Client: The target is a chemotaxis phosphatase CheX-like domain-containing protein from Pirellulaceae. Its site combines helices with strands and an adjoining loop.

Target sequence: MSRPAIEVIDEEFSNAISELFDFYCDSEIQPKIMTRRESAELLHCEADACCTNKEMVTSSIGICGSGLRCSIGLLTHAQTISKLCQGSAQCPTDWAGELANQLAGRFKNRIAAYDVSCQMGLPVSVRGLQLGFTTGCDQQTIQAVRLDFGVVIVLLHVNVDPALSWEHHPDLVSADEGSLHFF

Starting nanobody: QVQLQESGGGLVQAGGSLRLSCAASGRTLSLFAMGWFRQAPGKEREFVAAINWSSGSTYDADSVKGRFAISRDNAKNTVYLQMNSLKPEDTAVYYCAAGVETLLPSSPENYDYWGQGTQVTVSS

A model of the two together, with the target as the first chain:
Amino acid sequence: MSRPAIEVIDEEFSNAISELFDFYCDSEIQPKIMTRRESAELLHCEADACCTNKEMVTSSIGICGSGLRCSIGLLTHAQTISKLCQGSAQCPTDWAGELANQLAGRFKNRIAAYDVSCQMGLPVSVRGLQLGFTTGCDQQTIQAVRLDFGVVIVLLHVNVDPALSWEHHPDLVSADEGSLHFF
Amino acid sequence: QVQLQESGGGLVQAGGSLRLSCAASGRTLSLFAMGWFRQAPGKEREFVAAINWSSGSTYDADSVKGRFAISRDNAKNTVYLQMNSLKPEDTAVYYCAAGVETLLPSSPENYDYWGQGTQVTVSS
Repeated sequence: MSRPAIEVIDEEFSNAISELFDFYCDSEIQPKIMTRRESAELLHCEADACCTNKEMVTSSIGICGSGLRCSIGLLTHAQTISKLCQGSAQCPTDWAGELANQLAGRFKNRIAAYDVSCQMGLPVSVRGLQLGFTTGCDQQTIQAVRLDFGVVIVLLHVNVDPALSWEHHPDLVSADEGSLHFF
Repeated sequence: QVQLQESGGGLVQAGGSLRLSCAASGRTLSLFAMGWFRQAPGKEREFVAAINWSSGSTYDADSVKGRFAISRDNAKNTVYLQMNSLKPEDTAVYYCAAGVETLLPSSPENYDYWGQGTQVTVSS
């Protein structure tokens, strides 16, 4: 049975966030996926430590195809992303870009089970003080992930035909993800 | 917390118009959606219209498209539902709702705050 694409997008984006942070967090990092209401309340805080004079990083990546156009944005403190993605000695914008790319890839892979073919762009990252999300023109949703050492805020902007529907095809994800198949 | 108060309901003849208001108090609505739902006796609650505070984008149920218009007044934290060409089928209690902006504004489970409702009765 087919479902409205917007419903699948809402569900699978949340699933992609959970999958991503489960991958990046080990037994000492316990991510808490916050509700939409909790996430929005973080953005209203002007005096909160996560909202003041600390260096911020944001990264944005687009996805389009099969009647879907959307963008995924990440916003966090530079210290938070550095601690989450500790590894090579790269700057916070490189880490934010990689995290955005991984989230987009996981989302793309999840909707592939609905016979959705889409292309990812390249992440665009910015580092600075007093960065924040602004209002968009399209449908959007927000979800924050709380960590012991900070918060990562995720925003999804979507533009899809409201009449677009997708059907789940579990067989379409039987191929090894990330593997090249010669046909 | 957000408190919602509807007003403007009443009795109107078919073909007439009403304007409902929903005043929100508590805090800013910059990432919120406001919606109108209605419930007729013996029926399930039905989506009518919604507006996103951040973008101003609106969503209308097919049953009211072209007849009802949702709008907002940012300075007063108030949402309006202009209802034109009213039909007896529009008779219901109308509820204002507020929640975080969502991809699914027609789904009542995405709204955290609800008003008490205002009765609209359309006589033939």

Consultant: All structures and outcomes here are computed, not measured. Numbering is sequential along each chain, with no antibody scheme. Initially, the binder's CDR3 lies across target helix residues I6, D10, R36 and R37 and the strand from Q139 to T141.

Client: What would you anticipate from S54L/T102W/N110Y in the binder?

Consultant: A decline in predicted binding. Originally, S54 in CDR2 rests on target T135, while in CDR3, T102 lies against target R36 and N110 hydrogen-bonds to it. The mutant has no reliable pose. Extra bulk may crowd the site, but no single substitution can be blamed.

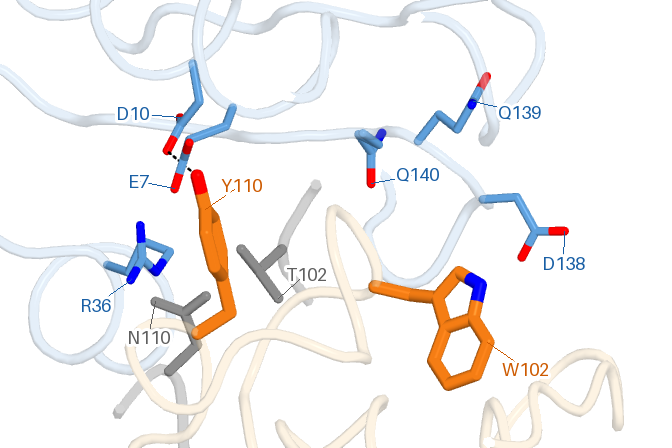
T102W and N110Y near target R36 and Q140, with old side chains gray, new ones orange and target residues blue. Each close-up shows one of several predicted models, with close polar atoms joined by dashes; the text counts only contacts that most of the models share.

Client: Predict the consequence of L104I for target engagement.

Consultant: Probably stronger engagement in the model, so this becomes the parent sequence, the base for further substitutions. Both side chains sit against target E7 and D10. The contacts don't explain the gain, though isoleucine's branching near the backbone may suit this part of CDR3.

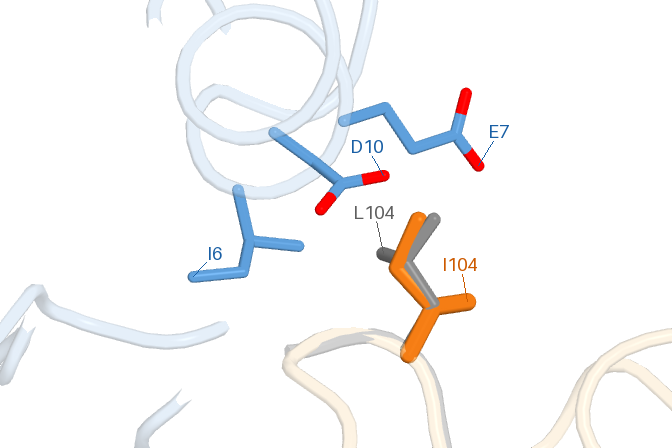
L104I beside target I6, E7 and D10.

Client: Where does N110Q stand relative to the parent sequence?

Consultant: Far behind in predicted binding. N110 hydrogen-bonds to target R36, whereas the mutant cannot be placed with confidence. Glutamine keeps the amide but adds a methylene, suggesting that reach matters here.

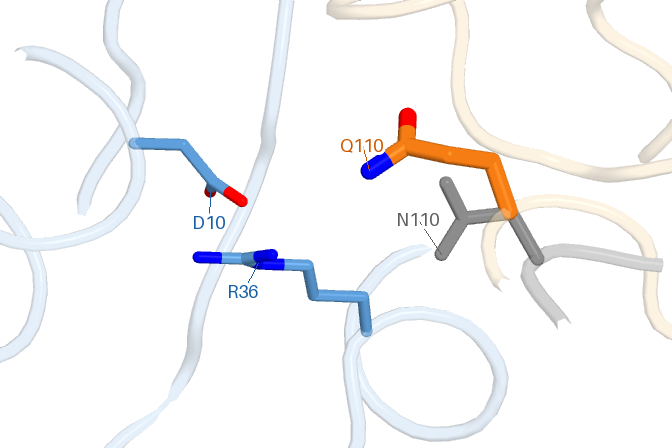
N110Q with target D10 and R36.

Client: Is I104Y a favourable change?

Consultant: No, it is predicted to be strongly unfavourable. I104 lies against the target helix at E7 and D10, and tyrosine leaves no dependable pose. A surface that accepts leucine and isoleucine may lack room for an aromatic ring.

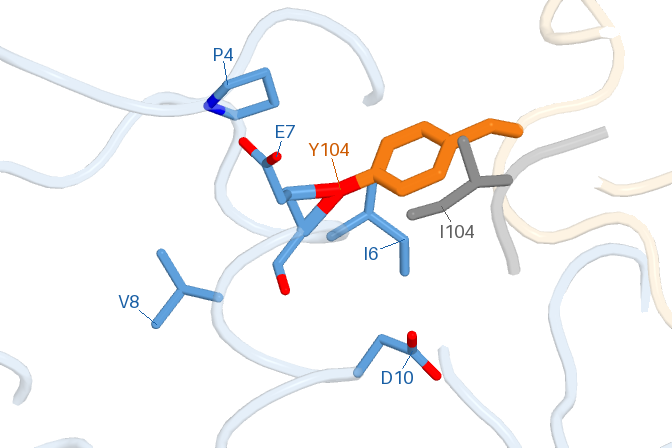
I104Y near target I6, E7 and D10.

Client: Would T102Q leave binding unaffected?

Consultant: No, binding is expected to drop sharply. In the parent sequence, T102 only grazes target R36 and Q140, yet the mutant's placement is uncertain. Such light contacts don't explain the loss; perhaps compact threonine helps shape CDR3.

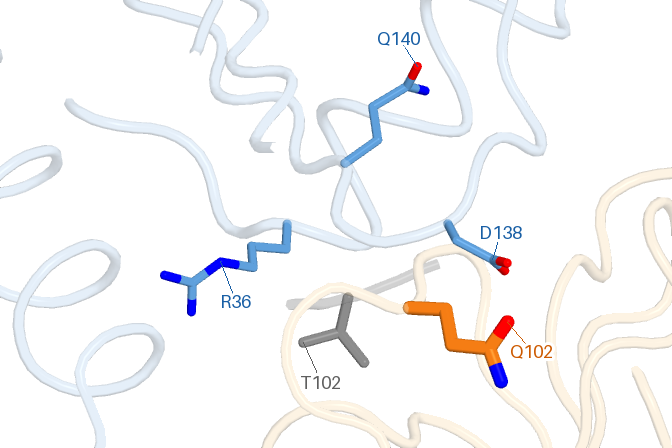
T102Q with target R36, D138 and Q140.

Client: What outcome would you anticipate for L103T?

Consultant: A large decline in predicted binding. L103 nestles among target I6, D10, Q139, Q140, T141 and V158, and its backbone hydrogen-bonds to Q139. No convincing pose emerges with threonine, which is probably too short and polar for this partly hydrophobic pocket.

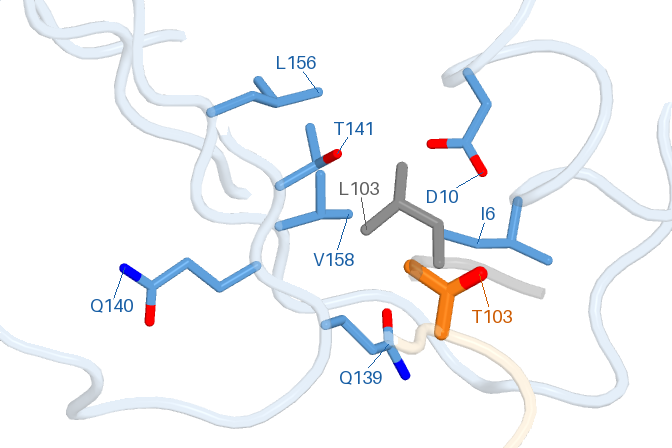
L103T among target I6, D10, T141 and V158.

Client: What does F32Y/E101S/L103M do to engagement?

Consultant: It is predicted to strengthen it, and this mutant becomes the parent sequence. In CDR1, F32 has no consistent contact, whereas Y32, with its added hydroxyl, hydrogen-bonds to target T135 and rests on T135 and G136. E101 touches and hydrogen-bonds to target Q140; the smaller S101 bonds to that residue's backbone and meets target R36. Flexible M103 keeps leucine's pocket neighbours.

Elsewhere, binder N52 gains hydrogen bonds to target G136 and D138, while binder L31, Y59 and V100 lose contact with target L43, Q139 and R37, respectively. The credit belongs to the set as a whole.

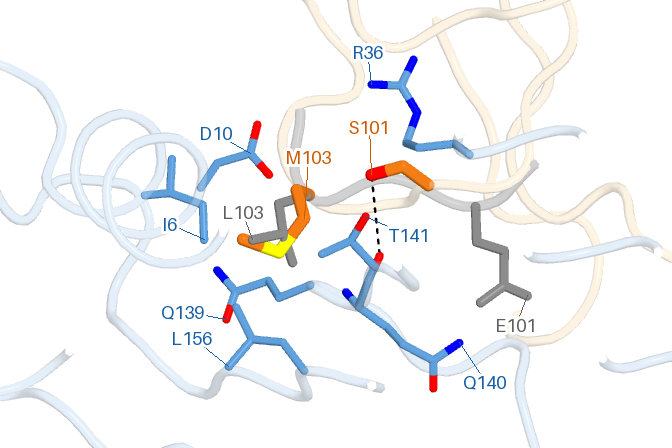
L103M and E101S with target I6, R36, Q140 and T141.

Client: How does S55G compare with that parent sequence?

Consultant: It falls behind in modelled binding. S55 in CDR2 hydrogen-bonds to target D138, and glycine has no hydroxyl to offer. Binder Y32 and N52 also lose contacts with that target loop. New ones, including binder Q1 with target E41, apparently fail to compensate.

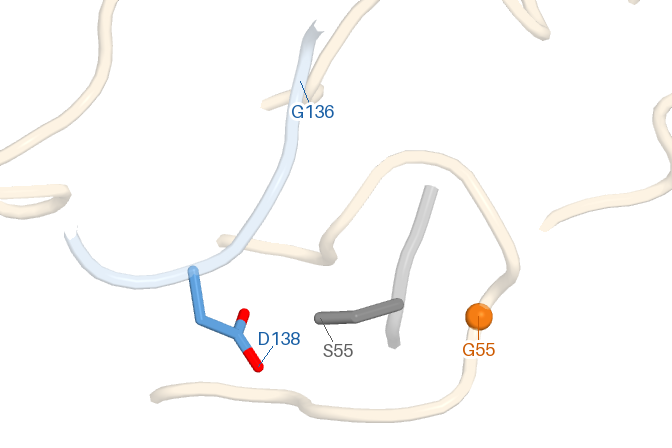
S55G beside target G136 and D138.

Client: Would M103F/E109Y/Y113W be favourable?

Consultant: No, the prediction is very unfavourable. M103 occupies the pocket, E109's backbone hydrogen-bonds to target R36, and Y113 leans on target R37. With all three CDR3 residues enlarged, no trustworthy pose remains. Crowding is plausible, but its source is unresolved.

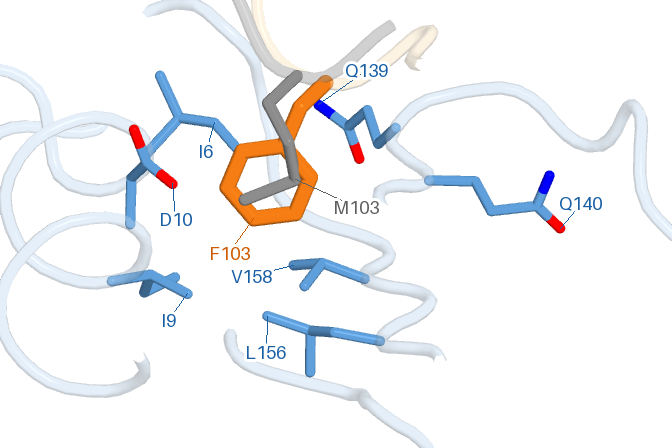
M103F among target I6, I9, L156 and V158.

Client: Is it true that S30N/Y32R/Y111E would leave binding unchanged?

Consultant: No, computed binding falls steeply. In the parent sequence, S30 touches target A40, Y32 engages target T135 and G136, and Y111 brushes target R36. The mutant has no clear placement. Exchanging two aromatic residues for charged ones may cost both packing and loop support.

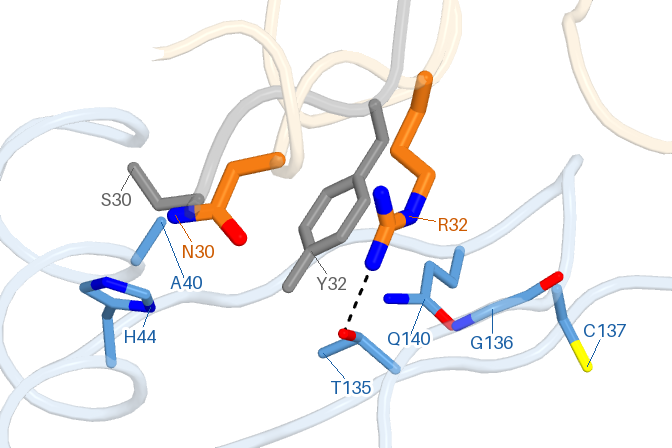
Y32R and S30N near target A40, H44 and T135.

Client: What would you expect from S54R/Y59N/Y113H?

Consultant: A large predicted decline. In CDR2, S54 sits against target G136 and Y59 skims target D138, while Y113 in CDR3 contacts target R37. The mutant's pose is unreliable. Arginine may be too large so close to the target loop, though either other substitution could contribute.

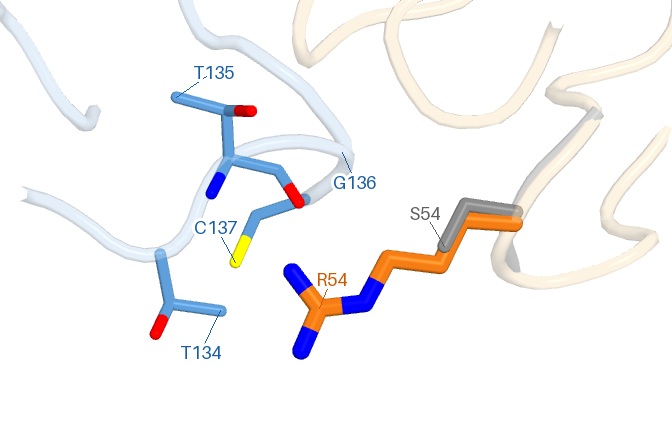
S54R, laid onto the parent sequence's pose, near target T135, G136 and C137.

Client: Predict the effect of S30Y/V100E/Y113N on engagement.

Consultant: Much weaker engagement is expected. S30 meets target A40, V100 rests on target R36 and A40, and Y113 lies along target R37; the mutant cannot be positioned reliably. Despite the nearby arginines, glutamate may suit this spot poorly if it needs nonpolar packing, but its effect isn't isolated.

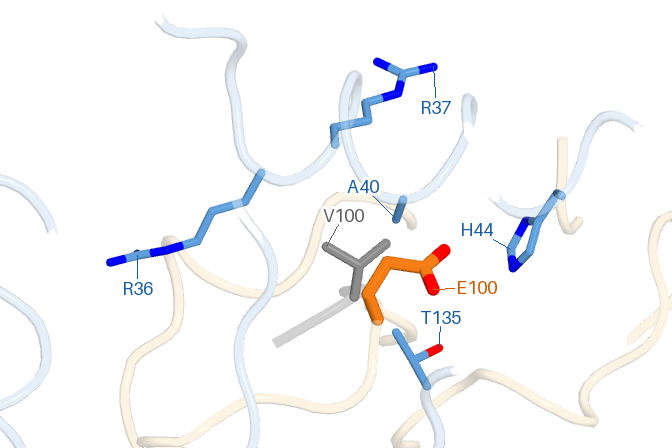
V100E with target R36, R37 and A40.

Client: Where does L31I/A33I/Y113L stand?

Consultant: Ahead in predicted binding, so it becomes the parent sequence. In CDR1, I31 just reaches target R37, where L31 has no steady contact, and position 33 has none before or after. L113 keeps tyrosine's contact with target R37, so that packing needs no ring.

Binder S30 and V100 gain contacts with target R37, and Y32 with target A40, while target R36 loses a salt bridge to binder D112 and a hydrogen bond to N110's backbone. The substitutions may together reseat the loops against this helix.

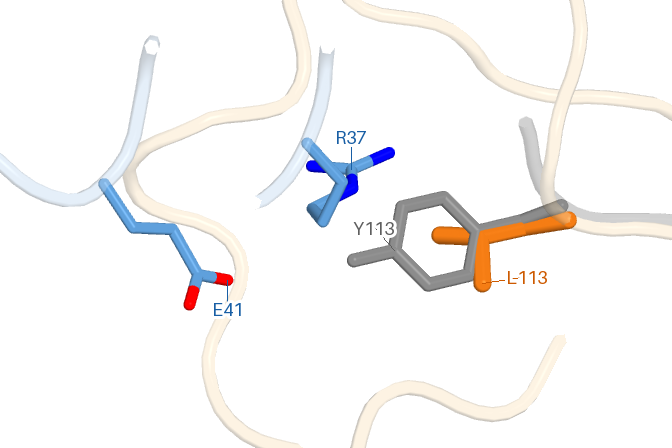
Y113L beside target R37 and E41.

Client: Is S30R/Y32I/S55A favourable?

Consultant: No, it is modelled as far worse. R30 touches target L43, replacing S30's backbone hydrogen bond to target R37. Y32 spans target A40, T135, G136 and I142 and hydrogen-bonds to H44, whereas I32 keeps only T135. A55 loses serine's bond to target D138. These combined losses probably loosen both CDR1 and CDR2.

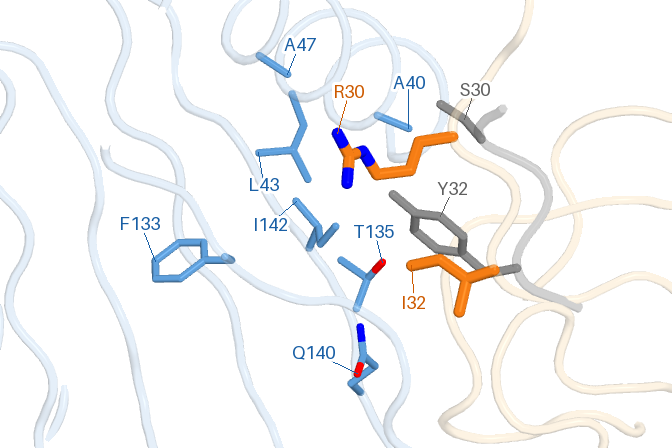
Y32I and S30R near target A40, L43, T135 and I142.

Client: Would binding be unaffected by S101V/T102L/M103F?

Consultant: No, it is predicted to drop greatly. V101 still touches target R36 but lacks serine's hydrogen bond to target T141. L102 keeps the backbone pairing with target Q139 and Q140 but loses threonine's side-chain bonds to the target backbone at C137, Q139 and Q140. F103 retains methionine's neighbours except target I9. The missing hydroxyls are a plausible cause, though the ring may contribute.

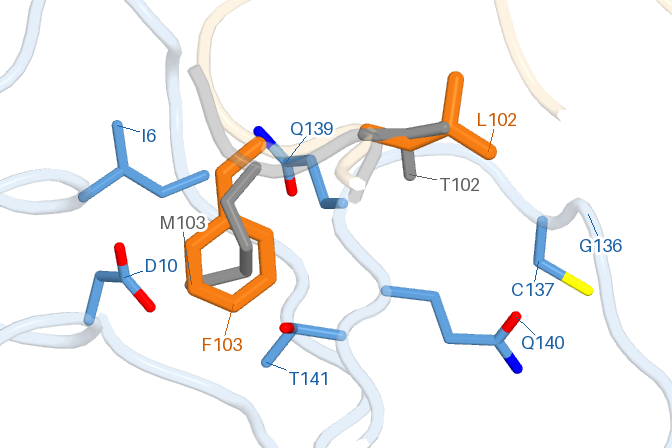
M103F and T102L with target I6, C137, Q139 and Q140.

Client: Which design is best overall?

Consultant: The one carrying L31I/F32Y/A33I/E101S/L103M/L104I/Y113L. Its modelled interface is confident, and its predicted binding is far better than the starting nanobody's.

Final sequence: QVQLQESGGGLVQAGGSLRLSCAASGRTLSIYIMGWFRQAPGKEREFVAAINWSSGSTYDADSVKGRFAISRDNAKNTVYLQMNSLKPEDTAVYYCAAGVSTMIPSSPENYDLWGQGTQVTVSS

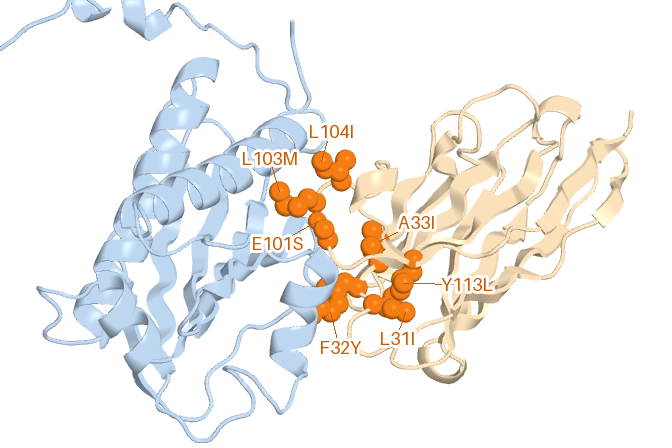
The final complex, with the target pale blue, the binder pale orange and side chains that differ from the start as orange spheres.

Client: What does this target want from a binder?

Consultant: The predictions favour a nonpolar CDR3 anchor beside small hydrogen-bonding residues. M103 fills the pocket lined by target I6, I9, L156 and V158, I104 lies on the adjacent helix, and S101 and T102 offer hydroxyls to the target strand. Around target R36 and R37, they favour aliphatic V100 and L113, the short amide of N110 and a salt bridge from D112. Binder Y32 links the target's helix and loop, while polar N52, S55, S57 and Y59 hydrogen-bond to target D138.

They argue against glutamine at binder positions 102 or 110, threonine at 103, tyrosine at 104 and glycine at 55. Phenylalanine at 103 and new charges at 32, 54 or 100 also look risky, though that evidence comes only from combined substitutions.